Designing a minibinder against a putative beta-lysine N-acetyltransferase

Our target is a putative beta-lysine N-acetyltransferase from Methanomicrobiales.

Target sequence: MLRRHAAKKTFPPPGRLPGRRPHRPRRGAHADITTRLGRSLIHHGPYNDRIFLYQLDLADLPGITDRLLELAKDRGYPRIFARIPAPAHDHFVACGYTPGACLPGLFRGKVDGYYMARYTDAPEGNTAGIDDVLAVALEKARKNVADPVLEPGFVDIPIAPGDAPALASIYREVFETYPVPIHDPAYLAQEMQGSLRCFCVLDPGGRIAAVAAAEVDAHAGFAEMTGFATVPDYRGRGFAGYLLQRMEEEMRSLGVQTVFAVARARSYPANITFARAGYTHAGALAECVNICGSLEDMNIWCRSLTSDEATSPQG

Starting binder: SIILRFMSKVNEEVKKRYGEKYVDKADDLFERYLMKIGEPESNREVMENFLEYLLDKEFDVSGIEEI

Computed backbone of the complex, before any changes:
């Protein structure tokens, strides 16, 4: 039985005053939809103000790039992103896309994947703060990393669909807004009955301290490591890194060959967590998602699990 | 990177005032601090608030005689 997390205390930095900052942008429409364009899967709408091609069916080539551009013009989207297999790469480049990241062996451990971007107006580029986050994360990866272990009295468990209300409550506490309806327990329960695998850390009182999820594509042999949220009072205690290691064990057991993450470029916790865990910085996507009324740059982190199988202890 | 140069200077002062054995501790405290603040608004915010955080953890890189 999970306990409620009402009235959580935060750890503000010294010299910060709690209080009158706007903590929530006005909620926009939850109108972004996932739909088919031909046989391919896209996500688009006014909230993120872009098209994201998540699953390209090669049978849609070559015409899908014209259809994507048509939709973007019709709706006024200034940005199109696509995750594509290597055979489509040159066609997308010829259509004005630029690769933002390469994920080696993303498809069944054999075919590289690319994140591609096309902008109507060139992005303004990174600020020094974003460059510093990546630099710090990469520097932290150079040091020896102790195995992530839980403090005494803390445990990890998978989250079952029946626990979706508790998961939604944690996401509501941590994320004011999100591109998909993670505050809705029914949405989460349905996703967990499908491809979403969720995990948490419980404190000694049985309350959730941290959560994370893996979105699995079993056919393609990859998983996205996502949905990381640590209750504010528990931040800085290694729980995200622990959950990531735990989830990698589960992904290996499912035969997943490649794991990756799409992390907000401004987030020290997210980028440090993946860098420390041995992920490679695969690239970036400028102005990729709308979070809290701001277009956010995303860093792409990836790791091959088959390389680790070659070096892992027999078990 | 301004933040990496800042931390190099902090680590040099920690080594000077407290000893080399505490440099790894200061580095660990910096990571813990960054994991707590998430997405700072500026590099100045990171640097100023970390010095206050470090002082709260009993590392004063501005005044050694206060120990």
């Amino acid at each position: 039985m999970l306990r409620r997390h009402a009235a959580k205390k935060t750890f503000p930095p010294p010299g910060r005053l709690p209080g009158r900052r706007p903590h929530r942008p006005r909620r926009g429409a939850h109108a972004d939809i996932t739909t088919r364009l031909g046989r391919s899967l896209i996500h688009h709408g006014p909230y993120n103000d872009r098209i994201f091609l998540y699953q390209l069916d090669l049978a849609d080539l070559p015409g899908i790039t014209d259809r994507l551009l048509e939709l973007a013009k019709d709706r006024g989207y200034p940005r199109i992103f696509a995750r594509i297999p290597a055979p489509a790469h040159d066609h997308f480049v010829a259509c004005g896309y630029t690769p933002g990241a390469c994920l080696p062996g993303l498809f069944r451990g054999k075919v590289d994947g690319y994140y591609m971007a096309r902008y109507t107006d060139a992005p303004e580029g990174n600020t020094a703060g974003i460059d510093d986050v990546l630099a710090v994360a990469l520097e932290k990866a150079r040091k020896n990393v102790a195995d992530p272990v839980l403090e005494p009295g803390f445990v990890d468990i998978p989250i079952a669909p029946g626990d979706a209300p508790a998961l939604a409550s944690i996401y509501r506490e941590v994320f004011e807004t999100y591109p998909v309806p993670i505050h809705d327990p029914a949405y989460l329960a349905q996703e967990m009955q499908g491809s979403l695998r969720c995990f948490c850390v419980l404190d000694p009182g049985g309350r959730i301290a941290a959560v994370a999820a893996a979105e699995v594509d079993a056919h393609a042999g990859f998983a996205e490591m996502t949905g990381f949220a640590t209750v504010p009072d528990y931040r800085g205690r290694g729980f995200a890194g622990y959950l990531l290691q735990r989830m990698e064990e589960e992904m290996r057991s499912l035969g997943v060959q490649t794991v990756f993450a799409v992390a907000r470029a401004r987030s020290y916790p997210a980028n440090i967590t993946f860098a420390r865990a041995g992920y490679t910085h695969a690239g970036a996507l400028a102005e990729c998602v709308n979070i809290c009324g701001s277009l956010e740059d995303m860093n792409i982190w990836c790791r091959s699990l088959t390389s680790d199988e070659a070096t892992s202890p027999q078990g | 990177s301004i933040i990496l140069r800042f931390m190099s200077k902090v680590n040099e002062e920690v080594k000077k005032r407290y000893g080399e054995k505490y440099v790894d501790k200061a580095d660990d405290l910096f990571e813990r601090y960054l994991m707590k603040i998430g997405e700072p608004e500026s590099n100045r915010e990171v640097m100023e608030n970390f010095l206050e955080y470090l002082l709260d953890k009993e590392f004063d890189v501005s005044g050694i005689e206060e120990i």

Every structure here is predicted, and every verdict on binding is computed from those structures rather than measured.

We begin with Asn43Tyr, in the binder's third helix, and the predicted affinity holds steady. Asparagine hydrogen-bonds to target Asp132. In a shifted pose, tyrosine lies against target Pro14, Gly15, Leu17 and Asp132 and bonds to the backbone of Gly129. The trade appears to be even, so the starting design remains the running best.

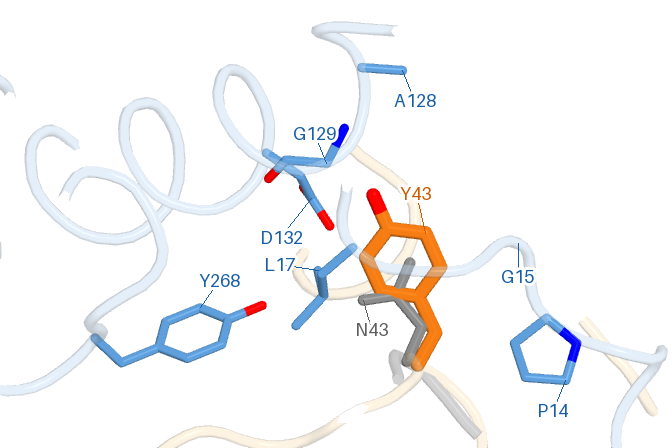
Asn43Tyr near target Pro14, Leu17, Gly129 and Asp132, with the old side chain gray, the new one orange and target residues blue. In every panel, a dashed line is a polar contact in that particular model; the text goes by what most predictions agree on, which may be fewer bonds.

In trial two, Glu31Leu/Lys36Gln leaves us with a stronger predicted binder. Both positions lie in the second helix. Glu31 touches target Lys140 and forms a salt bridge with Arg276; leucine rests against both and also reaches Ile272. Gln36 keeps the lysine's contact with target Arg235. The pose shifts, and binder Gly38 loses its backbone hydrogen bond to target Tyr268. Added nonpolar contact may outweigh the lost bonds, though we cannot credit either replacement alone. This becomes the running best.

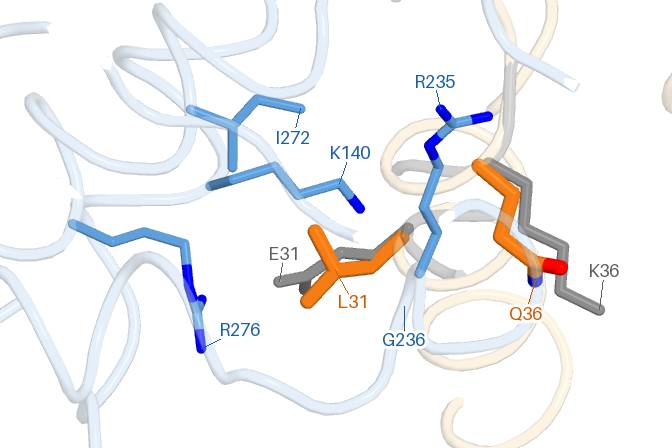
Glu31Leu/Lys36Gln with target Lys140, Arg235, Ile272 and Arg276.

Next comes Phe59Leu, which seems not to matter for modelled binding. Neither side chain at this loop position makes lasting contact with the target, which probably explains the indifference. We keep phenylalanine.

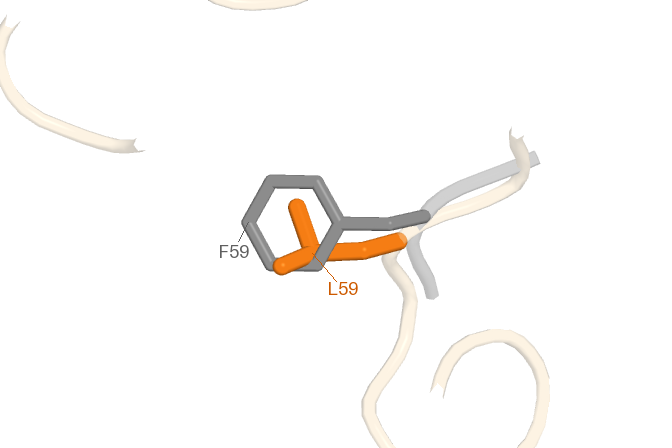
Phe59Leu, with no target residue near enough to be drawn.

According to the prediction, Leu31Ile makes the binder worse at holding the target. Isoleucine still meets target Lys140 and Arg276 but loses Ile272. The two side chains are the same size and similarly oily, so shape is the likely issue: isoleucine branches closer to the backbone. Leucine stays.

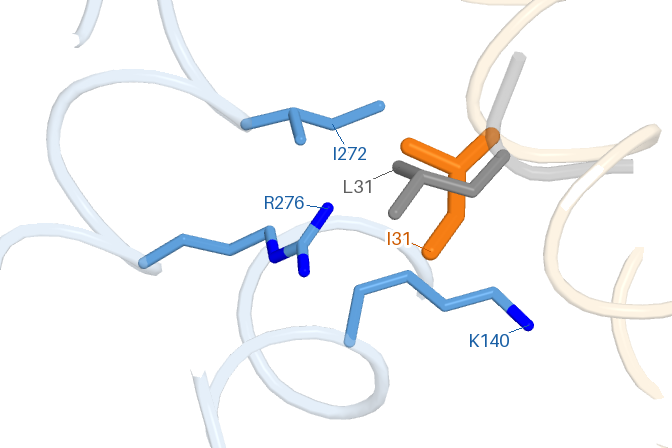
Leu31Ile with target Lys140, Ile272 and Arg276.

For the Leu4Lys variant, computed affinity declines. Leu4, in the first helix, nestles against target Ala135, Val136 and Glu139. Lysine only grazes Glu139, and binder Ile2 loses its backbone hydrogen bond to target Asp132. An opposite charge beside that glutamate apparently cannot make up for the lost packing, so we keep Leu4.

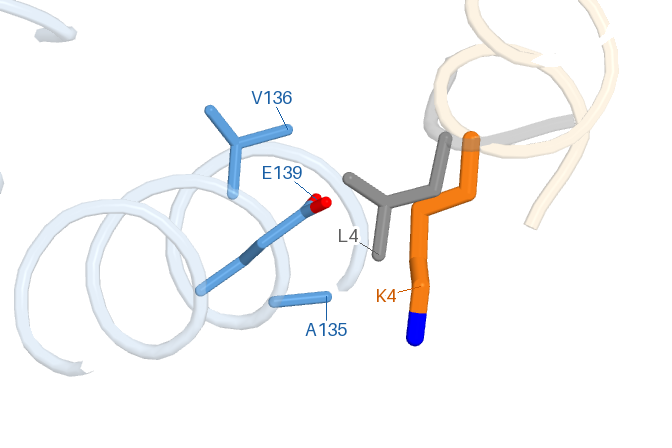
Leu4Lys with target Ala135, Val136 and Glu139.

Trial six, Phe30Tyr/Glu39Arg, leaves a far weaker binder in the prediction. Beforehand, Phe30 in the second helix just brushes target Lys140, while loop residue Glu39 forms salt bridges with target Arg20 and Arg264 and lies against Arg266. The variant cannot be placed reliably, so we have no new contacts to read. Putting arginine among arginines plausibly causes repulsion, but the tyrosine may contribute too. Neither is kept.

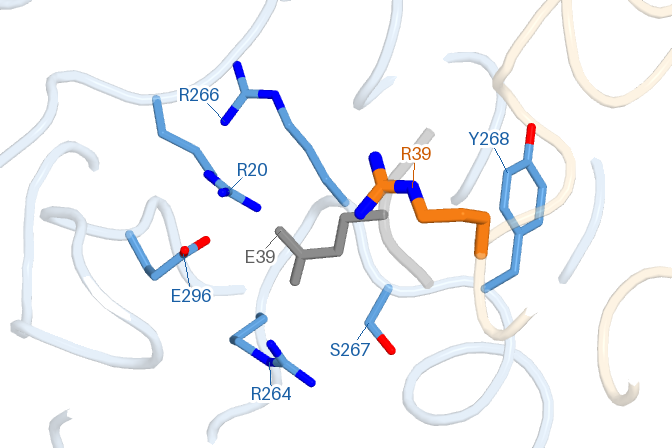
Glu39Arg laid onto the earlier pose, near target Arg20, Arg264, Arg266 and Glu296.

Now Met35Glu, which seems to hurt predicted binding. From the second helix, methionine covers target Pro269 and Ile272. Glutamate makes only glancing contact with target Arg235, Gly236, Gly238 and Pro269. Binder Asp27 gains a backbone hydrogen bond with target Lys140, but a charged group probably suits this nonpolar patch poorly. Methionine stays.

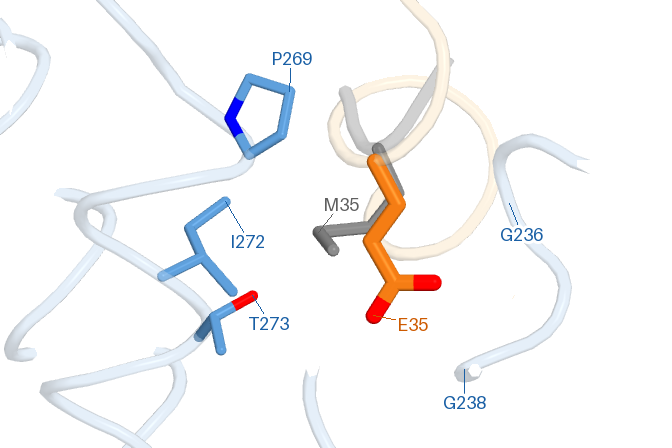
Met35Glu with target Gly236, Gly238, Pro269 and Ile272.

By the prediction, Ile37Thr makes the binder no better or worse at holding the target. Both side chains lean on target Tyr268 from a binder loop, so the smaller, more polar threonine appears to do the same job. The running best is unchanged.

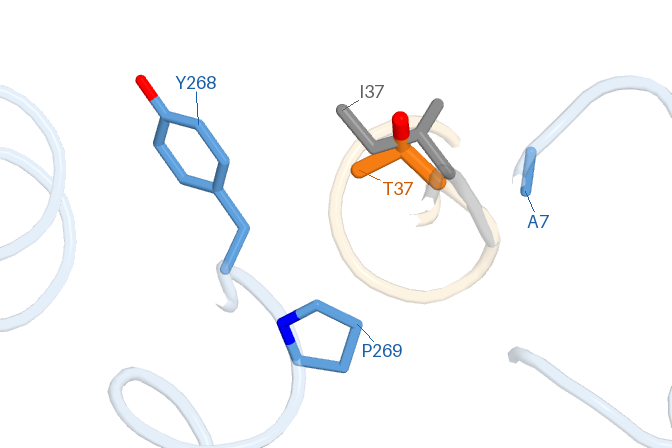
Ile37Thr with target Ala7, Tyr268 and Pro269.

With Glu41Leu, the predicted affinity improves. In this loop, glutamate skims target Pro18 and leucine merely skims Leu17, so their own contacts hardly explain the result. The pose shifts, however. Binder Pro40 takes over from Glu39 in lying against target Arg264 and Arg266, Glu39 is no longer near the like charge of target Glu296, and binder Ile3 picks up a backbone hydrogen bond to target Asp132. The benefit may therefore be indirect. Leu41 joins Leu31 and Gln36 in the running best.

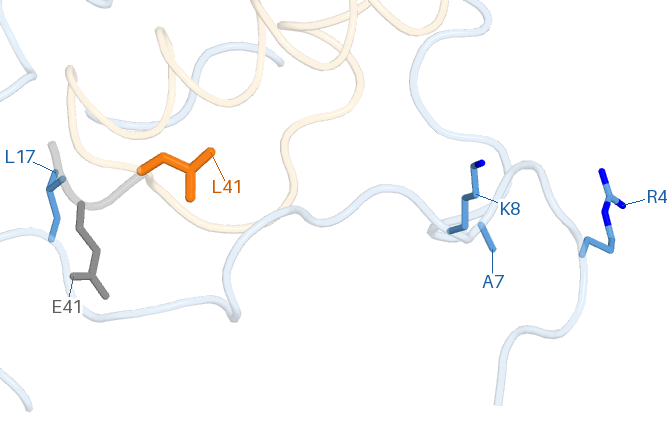
Glu41Leu with target Arg4, Ala7, Lys8 and Leu17.

In trial ten, Leu31Glu/Leu41Lys leaves the modelled binder weaker. Glu31 makes salt bridges with target Lys140 and Arg276 but gives up Ile272, and Lys41 loses the light touch on target Leu17 without finding a steady partner. As the pose moves, binder Gly38 regains its bond to target Tyr268, while binder Ile2 and Ile3 lose their backbone bonds to target Asp132. The new bonds seem not to cover the losses, and we keep both leucines.

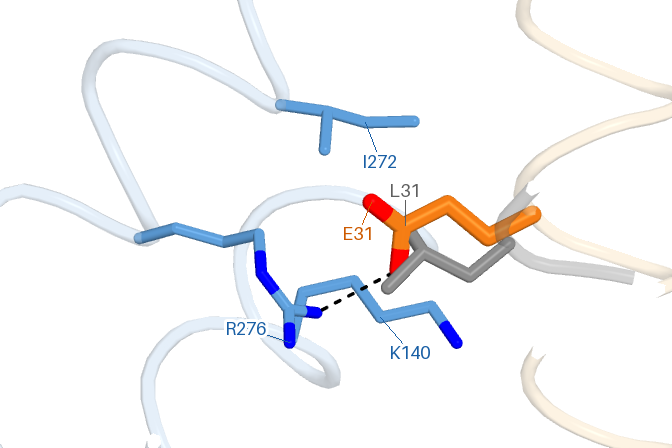
Leu31Glu with target Lys140, Ile272 and Arg276.

The pair Leu41Arg/Glu52Asp appears to harm computed binding. Arginine exchanges a faint contact with target Leu17 for one with Pro12, and position 52, in the third helix, has no lasting contact either way. The pose shifts, taking binder Pro40 off target Arg264 and Arg266 and putting Glu39 back. Undoing that loop arrangement may be the cost, though either replacement could be responsible. Both are set aside.

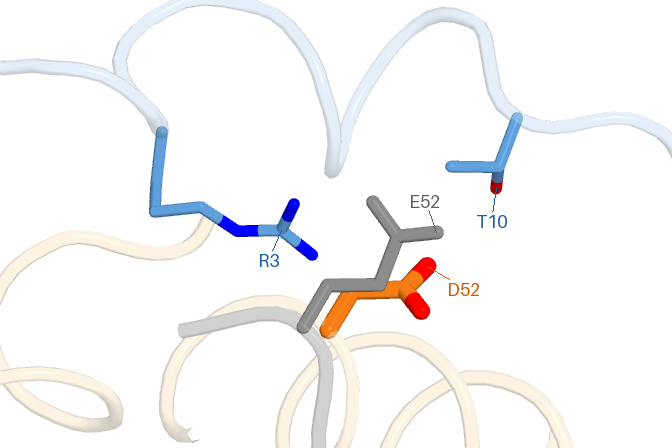
Glu52Asp with target Arg3 and Thr10.

The prediction has Leu41Val/Asn49Val making the binder worse at holding the target. Valine at 41 settles against target Pro14, where leucine only brushed Leu17, and position 49 in the third helix remains without a steady partner. In the altered pose, binder Tyr53 also meets target Phe11. These added contacts do not explain the decline, and the running best stands.

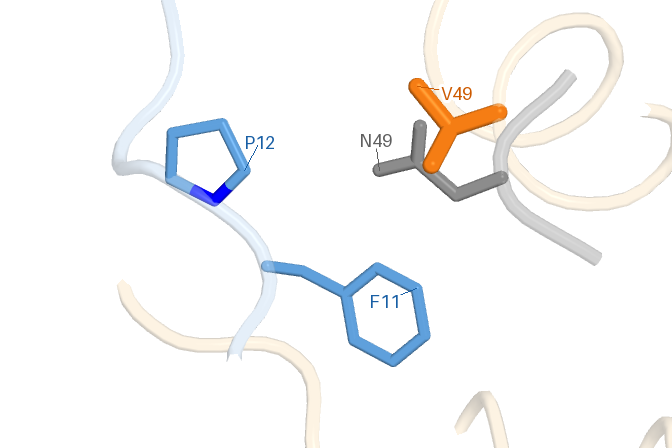
Asn49Val with target Phe11 and Pro12.

For Leu31Glu/Leu41Glu, the expected affinity falls steeply. Glu31 forms a salt bridge with target Arg276 but loses leucine's packing against Lys140, Ile272 and Arg276. Glu41 rests on target Leu17, yet the pose shifts and binder Pro40 again leaves target Arg264 and Arg266. Notice that this variant is simply the starting design plus Gln36, which suggests that glutamine alone accounts for little of the progress. We do not carry it forward.

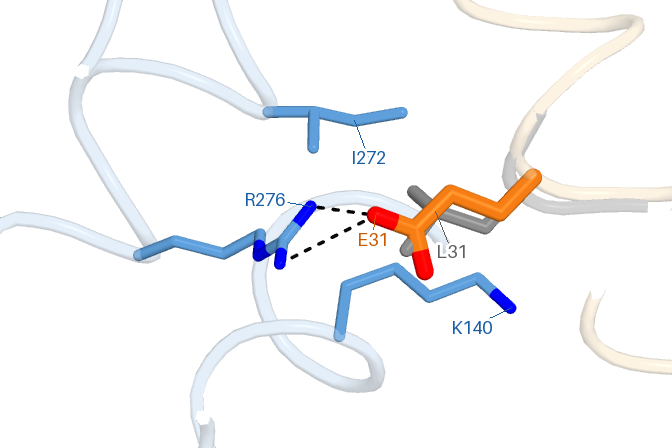
Leu31Glu beside target Lys140, Ile272 and Arg276.

In trial fourteen, Ile3Val/Leu4Tyr gives a weaker predicted binder. Val3 still touches target Asp132 and Val136 but lacks the backbone bond to Asp132. Tyr4 holds none of leucine's contacts with target Ala135, Val136 and Glu139. The shifted pose adds contacts elsewhere, including a hydrogen bond from binder Asn43 to target Tyr268. The ring may be too bulky for this site, though its effect cannot be separated from valine's. Neither is kept.

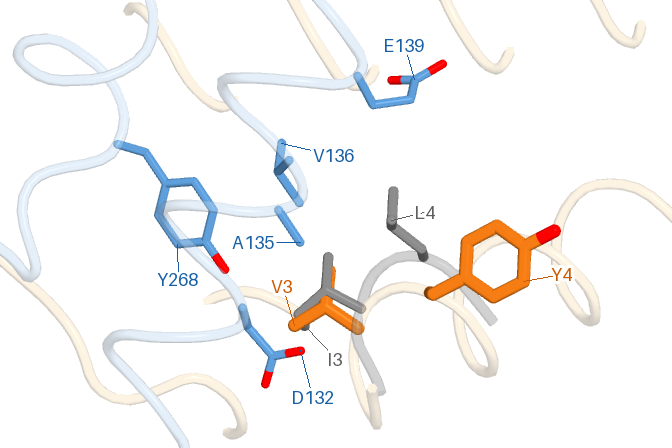
Ile3Val/Leu4Tyr with target Asp132, Ala135, Val136 and Glu139.

Then Leu4Asn/Leu34Tyr, which seems to hurt modelled binding badly. In the running best, Leu4 sits against target Ala135, Val136 and Glu139, and Leu34 in the second helix against target Tyr268 and Ile272. No trustworthy pose emerges for the variant. A polar amide at one patch and a larger ring at the other could each spoil the fit. Both leucines stay.

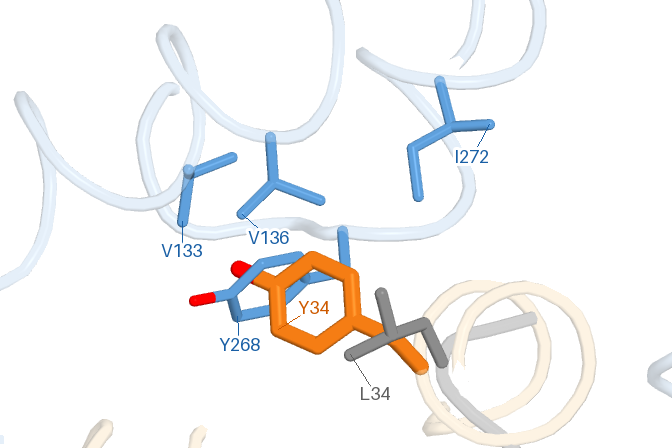
Leu34Tyr laid onto the earlier pose, near target Val133, Val136, Tyr268 and Ile272.

The best design overall carries Glu31Leu/Lys36Gln/Glu41Leu. It is predicted to bind far better than the start, and its interface is modelled with confidence.

Final binder: SIILRFMSKVNEEVKKRYGEKYVDKADDLFLRYLMQIGEPLSNREVMENFLEYLLDKEFDVSGIEEI

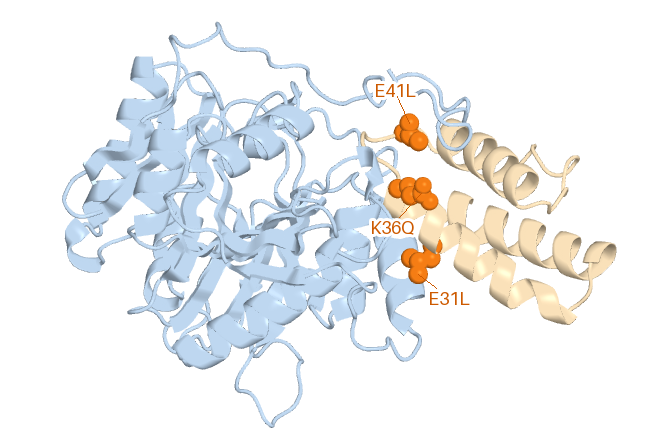
The whole final complex, with the target pale blue, the binder pale orange, and Leu31, Gln36 and Leu41 as orange spheres.

So what does this target want? The predictions favor well-fitted nonpolar side chains against its helices: binder Ile3 and Leu4 around target Val136, and binder Leu31, Leu34 and Met35 around target Ile272. At 31, even isoleucine falls short of leucine. They also favor leucine at binder position 41, perhaps for how it seats the loop and Pro40. The preferred design keeps its polar anchors, with the binder's first three residues and Asn43 bonded to target Asp132, and an acidic Glu39 paired with target Arg264. Binder positions 37, 43 and 59 tolerate the replacements tried, without gain.

The predictions argue against lysine at binder position 4 and glutamate at 35. With less certainty, because these replacements come in pairs, they also argue against trading Leu31 for salt bridges, putting arginine at 39, placing tyrosine at 4 or 34, and using asparagine at 4.